# Antibody mutants against a DNA polymerase III gamma subunit domain

The target is a DNA polymerase III gamma subunit domain-containing protein from Candidatus Nealsonbacteria bacterium CG23_combo_of_CG06-09_8_20_14_all_36_125.

Target sequence: MELVSKFCDFLCQKKASEAINFLNEITEKGSDLQEFAKILINYLRQALILRLSGLSAKEAENPLITGLTKEEFQKLEKQAFAFTEGELRNILNLFLEAENKMKYSPIPQLPLELAIIESCGIT

Starting antibody Fv, numbered sequentially along each chain: VH: EVKLVESGGGLVKPGGSLKLSCAASGFTFSDYWMSWVRQSPEKRLEWVAEVIDDGSEKYYPDTVTGRFTISRDNAKNILYLEMSSLRSEDTAMYYCTRDKTKSRRVTVFDYWGQGTLVTVSA VL: DILLTQSPASLSASVGETVTITCRASENISGFLAWYQQKQGKSPQLLVYNDYFLFEGVPSRFSGSGSDTQFSLKINTLQPEDFGTYYCQHAYNRPVTFGGGTKLEIK

Modelled complex:
């Protein structure tokens, strides 16, 4: 959760180089990139659900977003509102495609790196 | 390059009317919510109007409700502000702004025009 | 309506110094604060949004922080082009409001 949240800060700010370096750092420390990608996809899905909600978070809990502390929810909210709904959909699709391609890539992190570049180039 | 160019400002007597225009280029205008923000001679900033991307919903603070009307022409890429029943406190530089977020909950102005001056004086 | 109080109203500093300006909200906002820079004779420009995200093209010497009711904009290693007036803006729900501004003057 914390690794994925920090990674998303780089995406929000279109810091592609920093996001790629972050991936390389966690890979060098032995982190499972497949697991990271799955957690990231769920995090982005929750951000998209939050963007689609018409209700204030303080007035109602969203039943599709659970298991977050108050601080984690507030950070997810800031990240979700760094993008439009359309941008989030595109970014989510890019990382879904990347996760699927990782099992066939001769360089396991490469599909994620390409998704980062595409995500940071979305206007 | 995102570009917003305001026009239509000028000198108007109290009770008068004025219509401002903002020409937009460098982005897909119809994808964004647009706003007007004004700056008084005392340098105070105040949001005064917003319209969503298709023009169907409009928002105003109480200070201008009933007197100002925001509208947009997505075919021409122009944002408008019709101002009526003008008062001396409406004297300000009026900026055309783009809403970054496209959200009812969060409003951030990422690009601003150069402004057009409206002076309301007897 | 949420009242934003900026302090200080005016600040003098030398090139190379680090300065911090603050913005206090009259009630807890969900942490959607933006900062704008206005250089003399120019329109405001977005620097920081959602408390701490730098807008594209903004130098990394700028940073935002804060939560609840207390927010800060920090400028490290002040440059000549940084003088002007800085405004905070709460972005959560309407009507959005701006602080009164902090004028930063270079000694």
């Amino acid at each position: 959760m914390e690794l994925v949240s920090k990674f998303c800060d780089f995406l929000c700010q279109k810091k592609a180089s920093e996001a790629i370096n972050f991936l390389n750092e966690i890979t060098e420390k032995g982190s499972d990139l497949q697991e990271f990608a799955k957690i990231l996809i769920n995090y982005l899905r929750q951000a998209l659900i939050l963007r689609l909600s018409g209700l204030s978070a303080k007035e109602a809990e969203n039943p599709l977003i659970t298991g977050l502390t108050k601080e984690e929810f507030q950070k997810l909210e800031k990240q979700a509102f760094a993008f439009t709904e359309g941008e989030l959909r595109n970014i989510l699709n890019l990382f879904l495609e990347a996760e699927n391609k990782m099992k066939y890539s001769p360089i396991p992190q490469l599909p994620l790196e390409l998704a980062i570049i595409e995500s940071c180039g979305i206007t | 390059e995102v570009k917003l160019v305001e026009s239509g400002g000028g000198l108007v007597k109290p009770g008068g009317s004025l219509k401002l225009s903002c020409a937009a280029s460098g982005f897909t205008f119809s994808d964004y919510w647009m706003s007007w923000v004004r700056q008084s001679p005392e340098k105070r900033l105040e949001w005064v109007a917003e319209v969503i991307d298709d023009g169907s919903e409009k928002y105003y603070p109480d200070t201008v409700t009933g007197r100002f009307t925001i509208s947009r022409d997505n075919a021409k890429n122009i944002l408008y502000l019709e101002m009526s029943s003008l008062r001396s406190e409406d004297t300000a530089m009026y900026y055309c702004t783009r809403d970054k977020t496209k959200s009812r909950r969060v409003t951030v102005f990422d690009y601003w025009g150069q402004g057009t001056l409206v002076t309301v004086s007897a | 309506d949420i009242l934003l109080t900026q302090s200080p109203a005016s600040l003098s500093a030398s090139v190379g110094e680090t300065v911090t300006i603050t913005c206090r909200a009259s009630e807890n906002i969900s942490g959607f604060l933006a900062w704008y820079q206005q250089k003399q004779g120019k329109s405001p420009q977005l620097l920081v949004y959602n408390d701490y995200f730098l807008f594209e093209g903004v130098p990394s010497r700028f940073s935002g922080s804060g939560s609840d009711t207390q927010f800060s904009l920090k400028i490290n290693t002040l440059q000549p082009e940084d003088f002007g007036t800085y405004y905070c803006q709460h972005a959560y729900n309407r009507p959005v409001t701006f602080g009164g501004g902090t004028k930063l003057e270079i000694k």

All structures and binding effects here are computed estimates that would need testing at the bench.

## 1. Light-chain 49, 52 and 92

The mutant has valine in place of light-chain Tyr49, aspartate in place of Tyr52 and valine in place of Tyr92. These tyrosines hydrogen-bond to the target's Cys12 backbone, Asp9 and Ser56, respectively. What the mutations do, basically, is reduce predicted binding. Neither valine holds a contact, and a salt bridge from Asp52 to target Lys78 apparently cannot compensate. The starting sequence remains the working design.

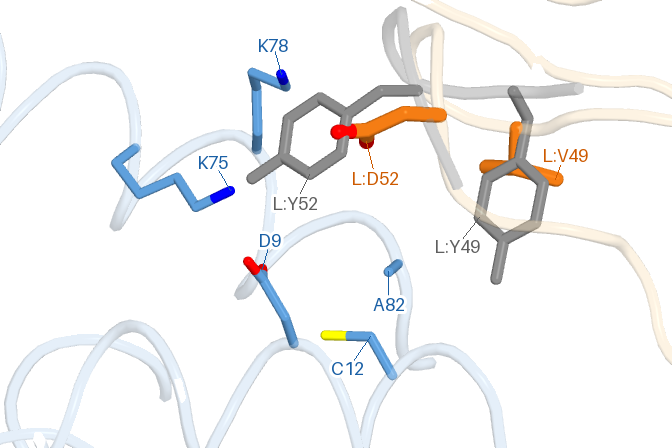
Light-chain Tyr52 to aspartate and Tyr49 to valine near Asp9, Cys12 and Lys78, with old side chains gray, new ones orange and target residues blue. Dashes in these pictures mark polar contacts in a single prediction; the discussion ignores those that don't recur across predictions.

## 2. Heavy-chain 103 and light-chain 32

Glycine goes in place of heavy-chain Ser103, and tyrosine in place of light-chain Phe32. Both original residues rest against target Phe81, and Phe32 also meets Glu77 and Lys78. The mutant shows greatly reduced predicted binding and is dropped. Its placement on the target is too uncertain to assign contacts or blame.

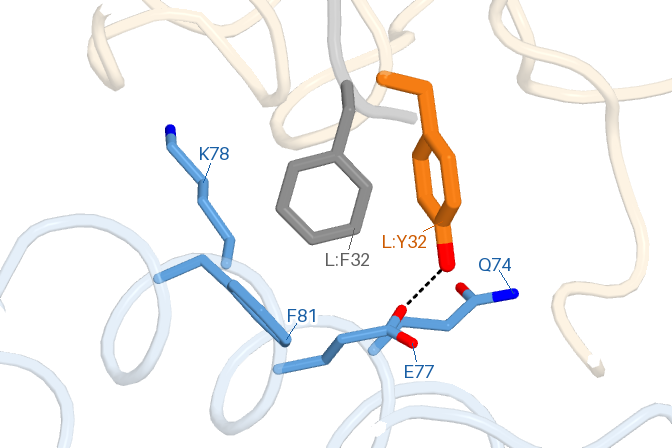
Light-chain Phe32 to tyrosine near target Glu77, Lys78 and Phe81.

## 3. Light-chain 53

Leucine goes in place of light-chain Phe53, whose ring lies against target Asp9, Cys12, Gln13, Lys78, Gln79 and Ala82. This leaves the antibody a weaker predicted binder, so phenylalanine stays. Leucine reaches only Cys12, Gln13 and Ala82. Heavy-chain Lys100 and light-chain Tyr49 and Leu54 also lose hydrogen bonds, which may matter more than the lost ring.

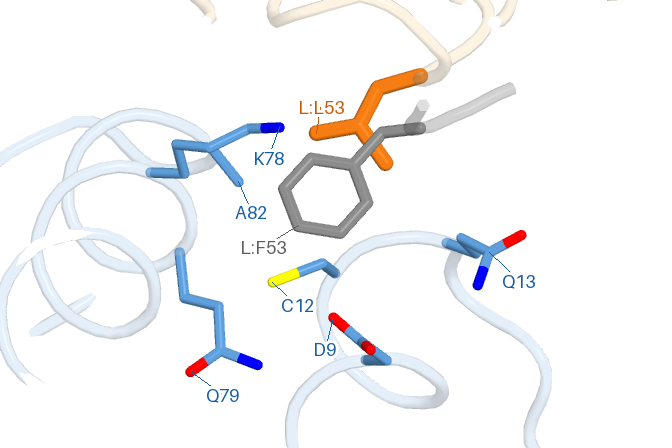
Light-chain Phe53 to leucine among target Cys12, Gln13, Lys78 and Ala82.

## 4. Heavy-chain 101 and 107, light-chain 30

This mutant has isoleucine in place of heavy-chain Thr101, valine in place of heavy-chain Thr107 and arginine in place of light-chain Ser30. Thr101 touches target Phe81 and bonds through its backbone to Arg51, Thr107 has no lasting contact, and Ser30 only grazes target Glu77 and Lys78. We'd expect binding to be stronger than the working design's, and all three mutations carry forward.

Ile101 keeps the old contacts and adds target Ala82, while Arg30 forms a salt bridge with target Glu77. Val107 stays off the interface. Extra nonpolar packing and charge pairing are both plausible causes, but their shares cannot be separated.

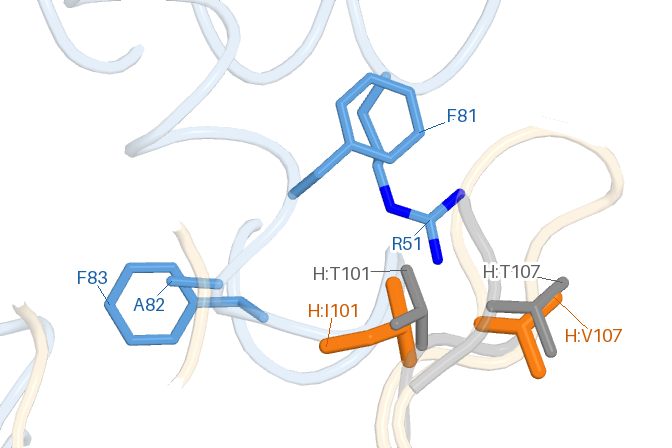
Heavy-chain Thr101 to isoleucine and Thr107 to valine, with target Arg51, Phe81 and Ala82.

## 5. Light-chain 53

Glutamate goes in place of light-chain Phe53, which covers the patch around target Cys12, Gln13 and Ala82. Predicted affinity declines sharply, and the mutant is discarded. No reliable bound arrangement emerges. A carboxylate is probably costly to bury here, especially near target Asp9.

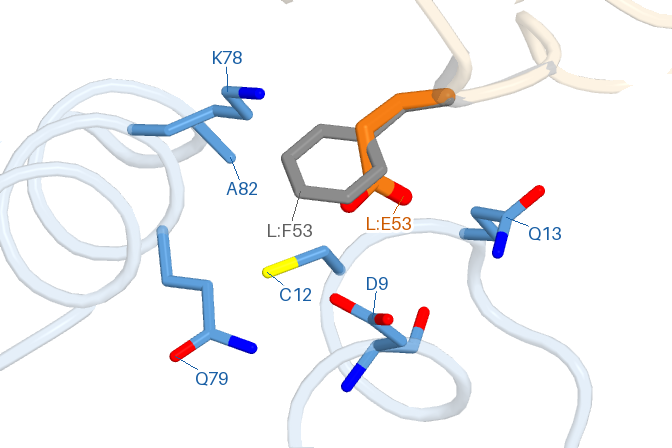
Light-chain Phe53 to glutamate, overlaid on the earlier design's pose, near target Asp9, Cys12 and Ala82.

## 6. Heavy-chain 103

Threonine goes in place of heavy-chain Ser103, next to target Phe81. What the extra methyl group does is reduce predicted binding, so serine stays. Threonine touches target Arg51 as well as Phe81, but heavy-chain Lys100 loses its hydrogen bond to the target's Ala82 backbone. The branched side chain may nudge this loop, CDR-H3, out of position.

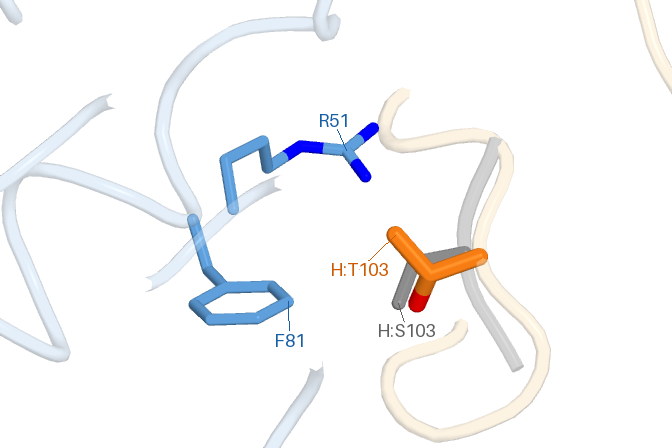
Heavy-chain Ser103 to threonine beside target Arg51 and Phe81.

## 7. Heavy-chain 100

Arginine goes in place of heavy-chain Lys100, the hydrogen-bond donor to the target's Ala82 backbone. The mutant shows reduced binding in the prediction and is set aside. Arginine gives up that bond and brings its positive charge close to target Lys14, where repulsion is likely.

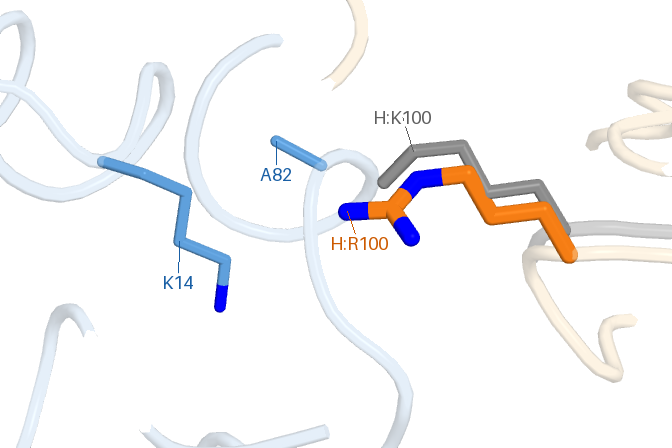
Heavy-chain Lys100 to arginine near target Lys14 and Ala82.

## 8. Heavy-chain 101 and 103

The heavy chain takes valine in place of Ile101 and arginine in place of Ser103. Both old residues contact target Phe81, and Ile101 also engages Ala82 and Arg51. The pair leaves the antibody a much weaker predicted binder and is not kept.

Val101 retains only Phe81. Arg103 bonds to the target backbone at Arg51 and Leu52 but sits near Arg51's like charge, and heavy-chain positions 101 and 102 both lose their backbone bonds to that residue. Either mutation could be unsettling the loop.

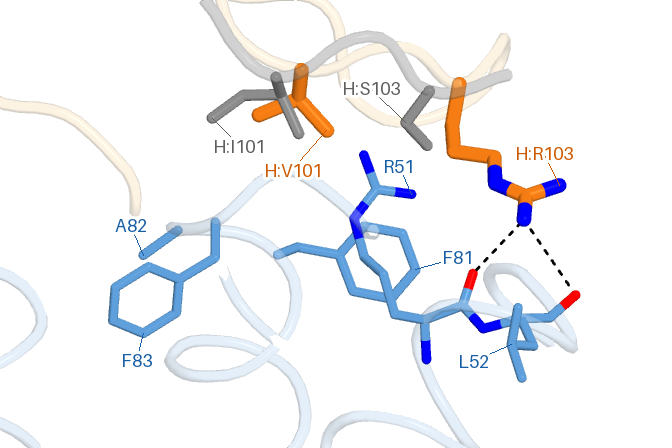
Heavy-chain Ser103 to arginine and Ile101 to valine near target Arg51, Leu52 and Phe81.

## 9. Light-chain 50 and 92

The light chain takes phenylalanine in place of Asn50 and glutamine in place of Tyr92. Asn50 hydrogen-bonds to the target backbone at Lys78 and Phe81, while Tyr92 by now has no stable contact. We'd expect weaker binding than the working design's, which stands.

Phe50 lies against target Lys78, Phe81 and Ala82 but cannot replace the amide's bonds, and Gln92 finds no partner. Heavy-chain residues 100 to 102 also lose contacts, suggesting that the ring crowds them.

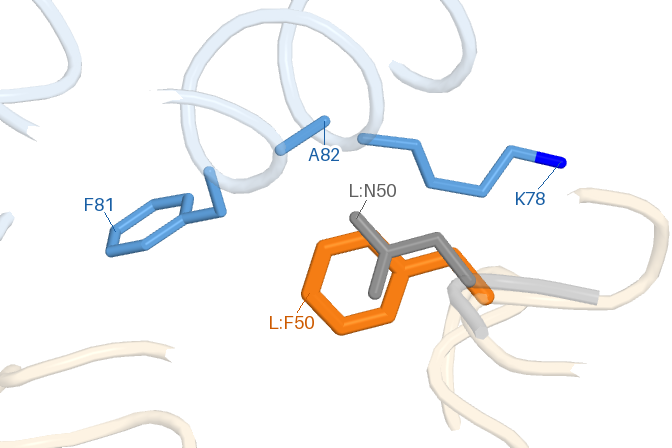
Light-chain Asn50 to phenylalanine beside target Lys78, Phe81 and Ala82.

## 10. Heavy-chain 103 and light-chain 52

Arginine goes in place of heavy-chain Ser103, beside target Phe81, and glycine in place of light-chain Tyr52, which bonds to target Asp9 and Lys75 and leans on Lys78. Computed affinity falls steeply, and the mutant is dropped.

Arg103 merely brushes target Arg51, and Gly52 hardly reaches target Gln13. Heavy-chain Lys100 and Ile101 and light-chain Asn50 lose hydrogen bonds too. Removing the tyrosine and enlarging the serine may both contribute.

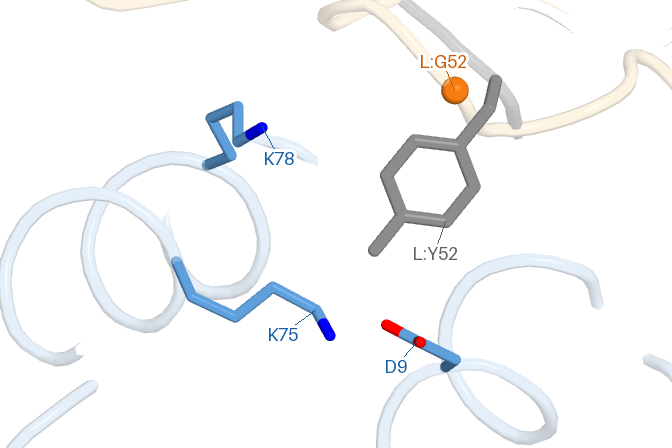
Light-chain Tyr52 to glycine near target Asp9, Lys75 and Lys78.

## 11. Light-chain 31 and 51

The light chain takes aspartate in place of Gly31, which skims target Lys78, and asparagine in place of Asp51, that lysine's salt-bridge partner. In effect, the mutations reduce predicted binding, so neither is kept. Asp31 touches Lys78 without forming a salt bridge, Asn51 disengages, and heavy-chain Lys100 loses its bond. The negative charge seems more useful at position 51.

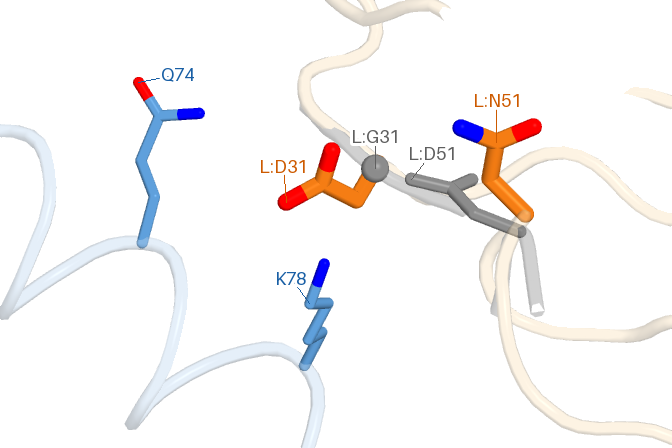
Light-chain Gly31 to aspartate and Asp51 to asparagine near target Gln74 and Lys78.

## 12. Heavy-chain 102

Arginine goes in place of heavy-chain Lys102, which rests on target Thr84 and bonds through its backbone to target Arg51. The mutant shows reduced modelled binding, and lysine stays. Arginine preserves both contacts, so they do not explain the decline, though heavy-chain Lys100 again loses its bond to target Ala82.

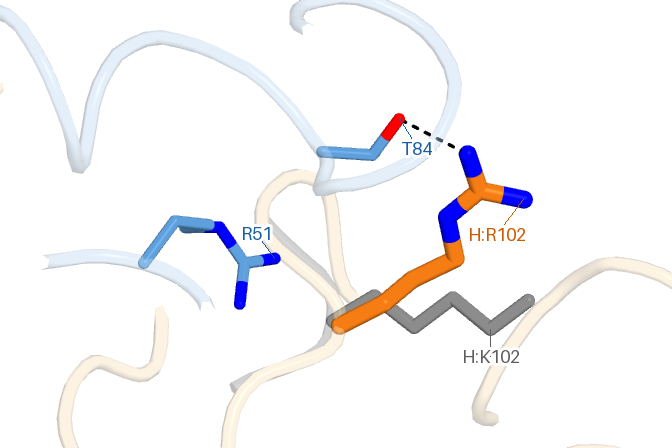
Heavy-chain Lys102 to arginine near target Arg51 and Thr84.

## 13. Light-chain 53

Leucine goes in place of light-chain Phe53, now alongside the mutations from mutant 4. The ring still spans target Asp9, Cys12, Gln13, Lys78, Gln79 and Ala82. This leaves the antibody a stronger predicted binder, and the mutant becomes the working design.

Leucine touches only Cys12 and Gln13, while light-chain Phe32 and Tyr92 pick up target Leu55. The hydrogen bonds lost in mutant 3 survive here. The smaller side chain apparently helps only when the rest of the interface holds its position.

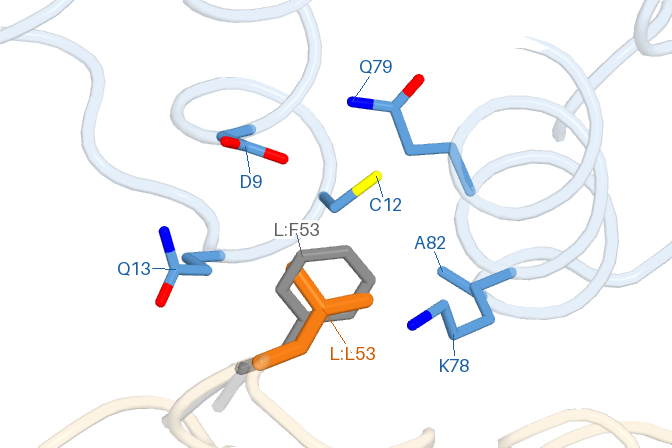
Light-chain Phe53 to leucine near target Asp9, Cys12, Gln13 and Gln79.

## 14. Heavy-chain 102 and light-chain 94

Glycine goes in place of heavy-chain Lys102, which contacts target Arg51 and Thr84, and tyrosine in place of light-chain Arg94, which has no regular partner. We'd expect binding to be stronger than the working design's, and both mutations carry forward.

Gly102 keeps the backbone bond to Arg51, and Tyr94 stays clear of the target. Heavy-chain Tyr32 now rests on target Thr84 and hydrogen-bonds to Glu87. Removing the lysine may make room for it, which would fit arginine's poorer showing there, but neither mutation is tested alone.

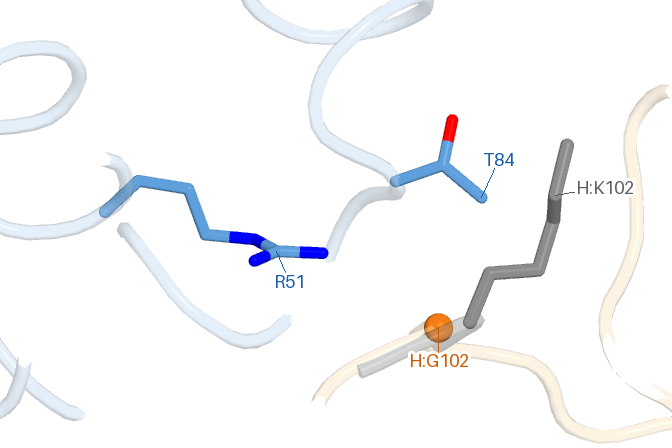
Heavy-chain Lys102 to glycine near target Arg51 and Thr84.

## 15. Heavy-chain 32 and 106, light-chain 32

This mutant has glutamine in place of heavy-chain Tyr32, isoleucine in place of heavy-chain Val106 and tyrosine in place of light-chain Phe32. Tyr32 engages target Thr84 and Glu87, Val106 meets Phe81, and Phe32 covers Glu77, Lys78 and Phe81. Predicted affinity holds roughly steady, and the working design is unchanged.

Gln32 only grazes Thr84, and Ile106 stays on Phe81. The new light-chain tyrosine leaves Phe81 but hydrogen-bonds to Glu77, so gains and losses may cancel. Its tolerance here casts some suspicion on the glycine in mutant 2, although the backgrounds differ.

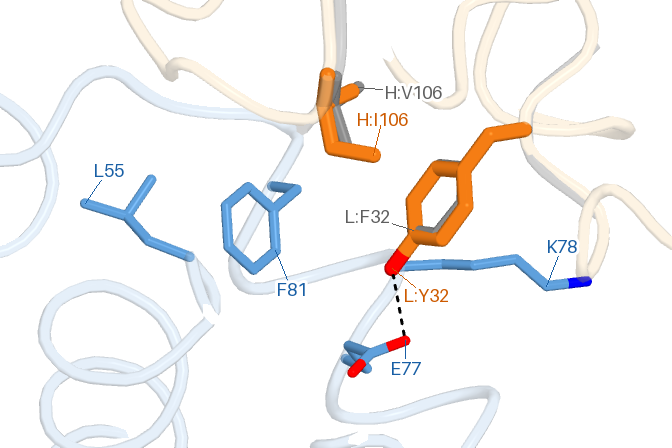
Light-chain Phe32 to tyrosine and heavy-chain Val106 to isoleucine near target Glu77, Lys78 and Phe81.

## The resulting design

Mutant 14 is the best overall, with a confidently modelled interface and far better predicted binding than the start. It carries heavy-chain Ile101, Gly102 and Val107, and light-chain Arg30, Leu53 and Tyr94.

Final sequence: VH: EVKLVESGGGLVKPGGSLKLSCAASGFTFSDYWMSWVRQSPEKRLEWVAEVIDDGSEKYYPDTVTGRFTISRDNAKNILYLEMSSLRSEDTAMYYCTRDKIGSRRVVVFDYWGQGTLVTVSA VL: DILLTQSPASLSASVGETVTITCRASENIRGFLAWYQQKQGKSPQLLVYNDYLLFEGVPSRFSGSGSDTQFSLKINTLQPEDFGTYYCQHAYNYPVTFGGGTKLEIK

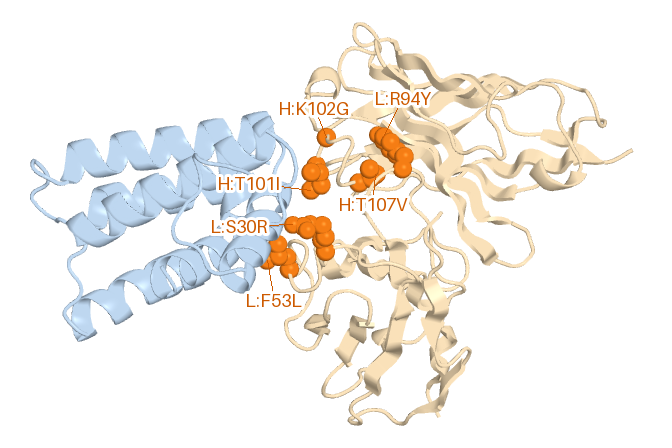
The final complex, with the target pale blue, the antibody pale orange and side chains that differ from the start as orange spheres.

## What this target wants

The predictions favor nonpolar cover around target Phe81 and Ala82, supplied by heavy-chain Ile101 and Val106 and light-chain Phe32 and Tyr49. In CDR-H3, they favor lysine at 100 to bond with the target's Ala82 backbone, backbone bonds from 101 and 102 to target Arg51, and small residues at the tip: glycine at 102 and serine at 103. Heavy-chain Tyr32 extends the interface to target Thr84 and Glu87, though it may be replaceable.

On the light chain, they favor Arg30 opposite target Glu77, Asp51 opposite target Lys78, and the hydrogen-bonding side chains of Tyr49, Asn50 and Tyr52. Position 53 needs a hydrophobic residue against target Cys12 and Gln13, with leucine or phenylalanine preferred according to the surrounding sequence.

The predictions disfavor glutamate at light-chain 53, arginine at heavy-chain 100 or 102, and extra bulk at heavy-chain 103. A new contact seldom pays if it costs existing hydrogen bonds, particularly the one from heavy-chain Lys100, whose loss accompanies many of the weaker predicted binders.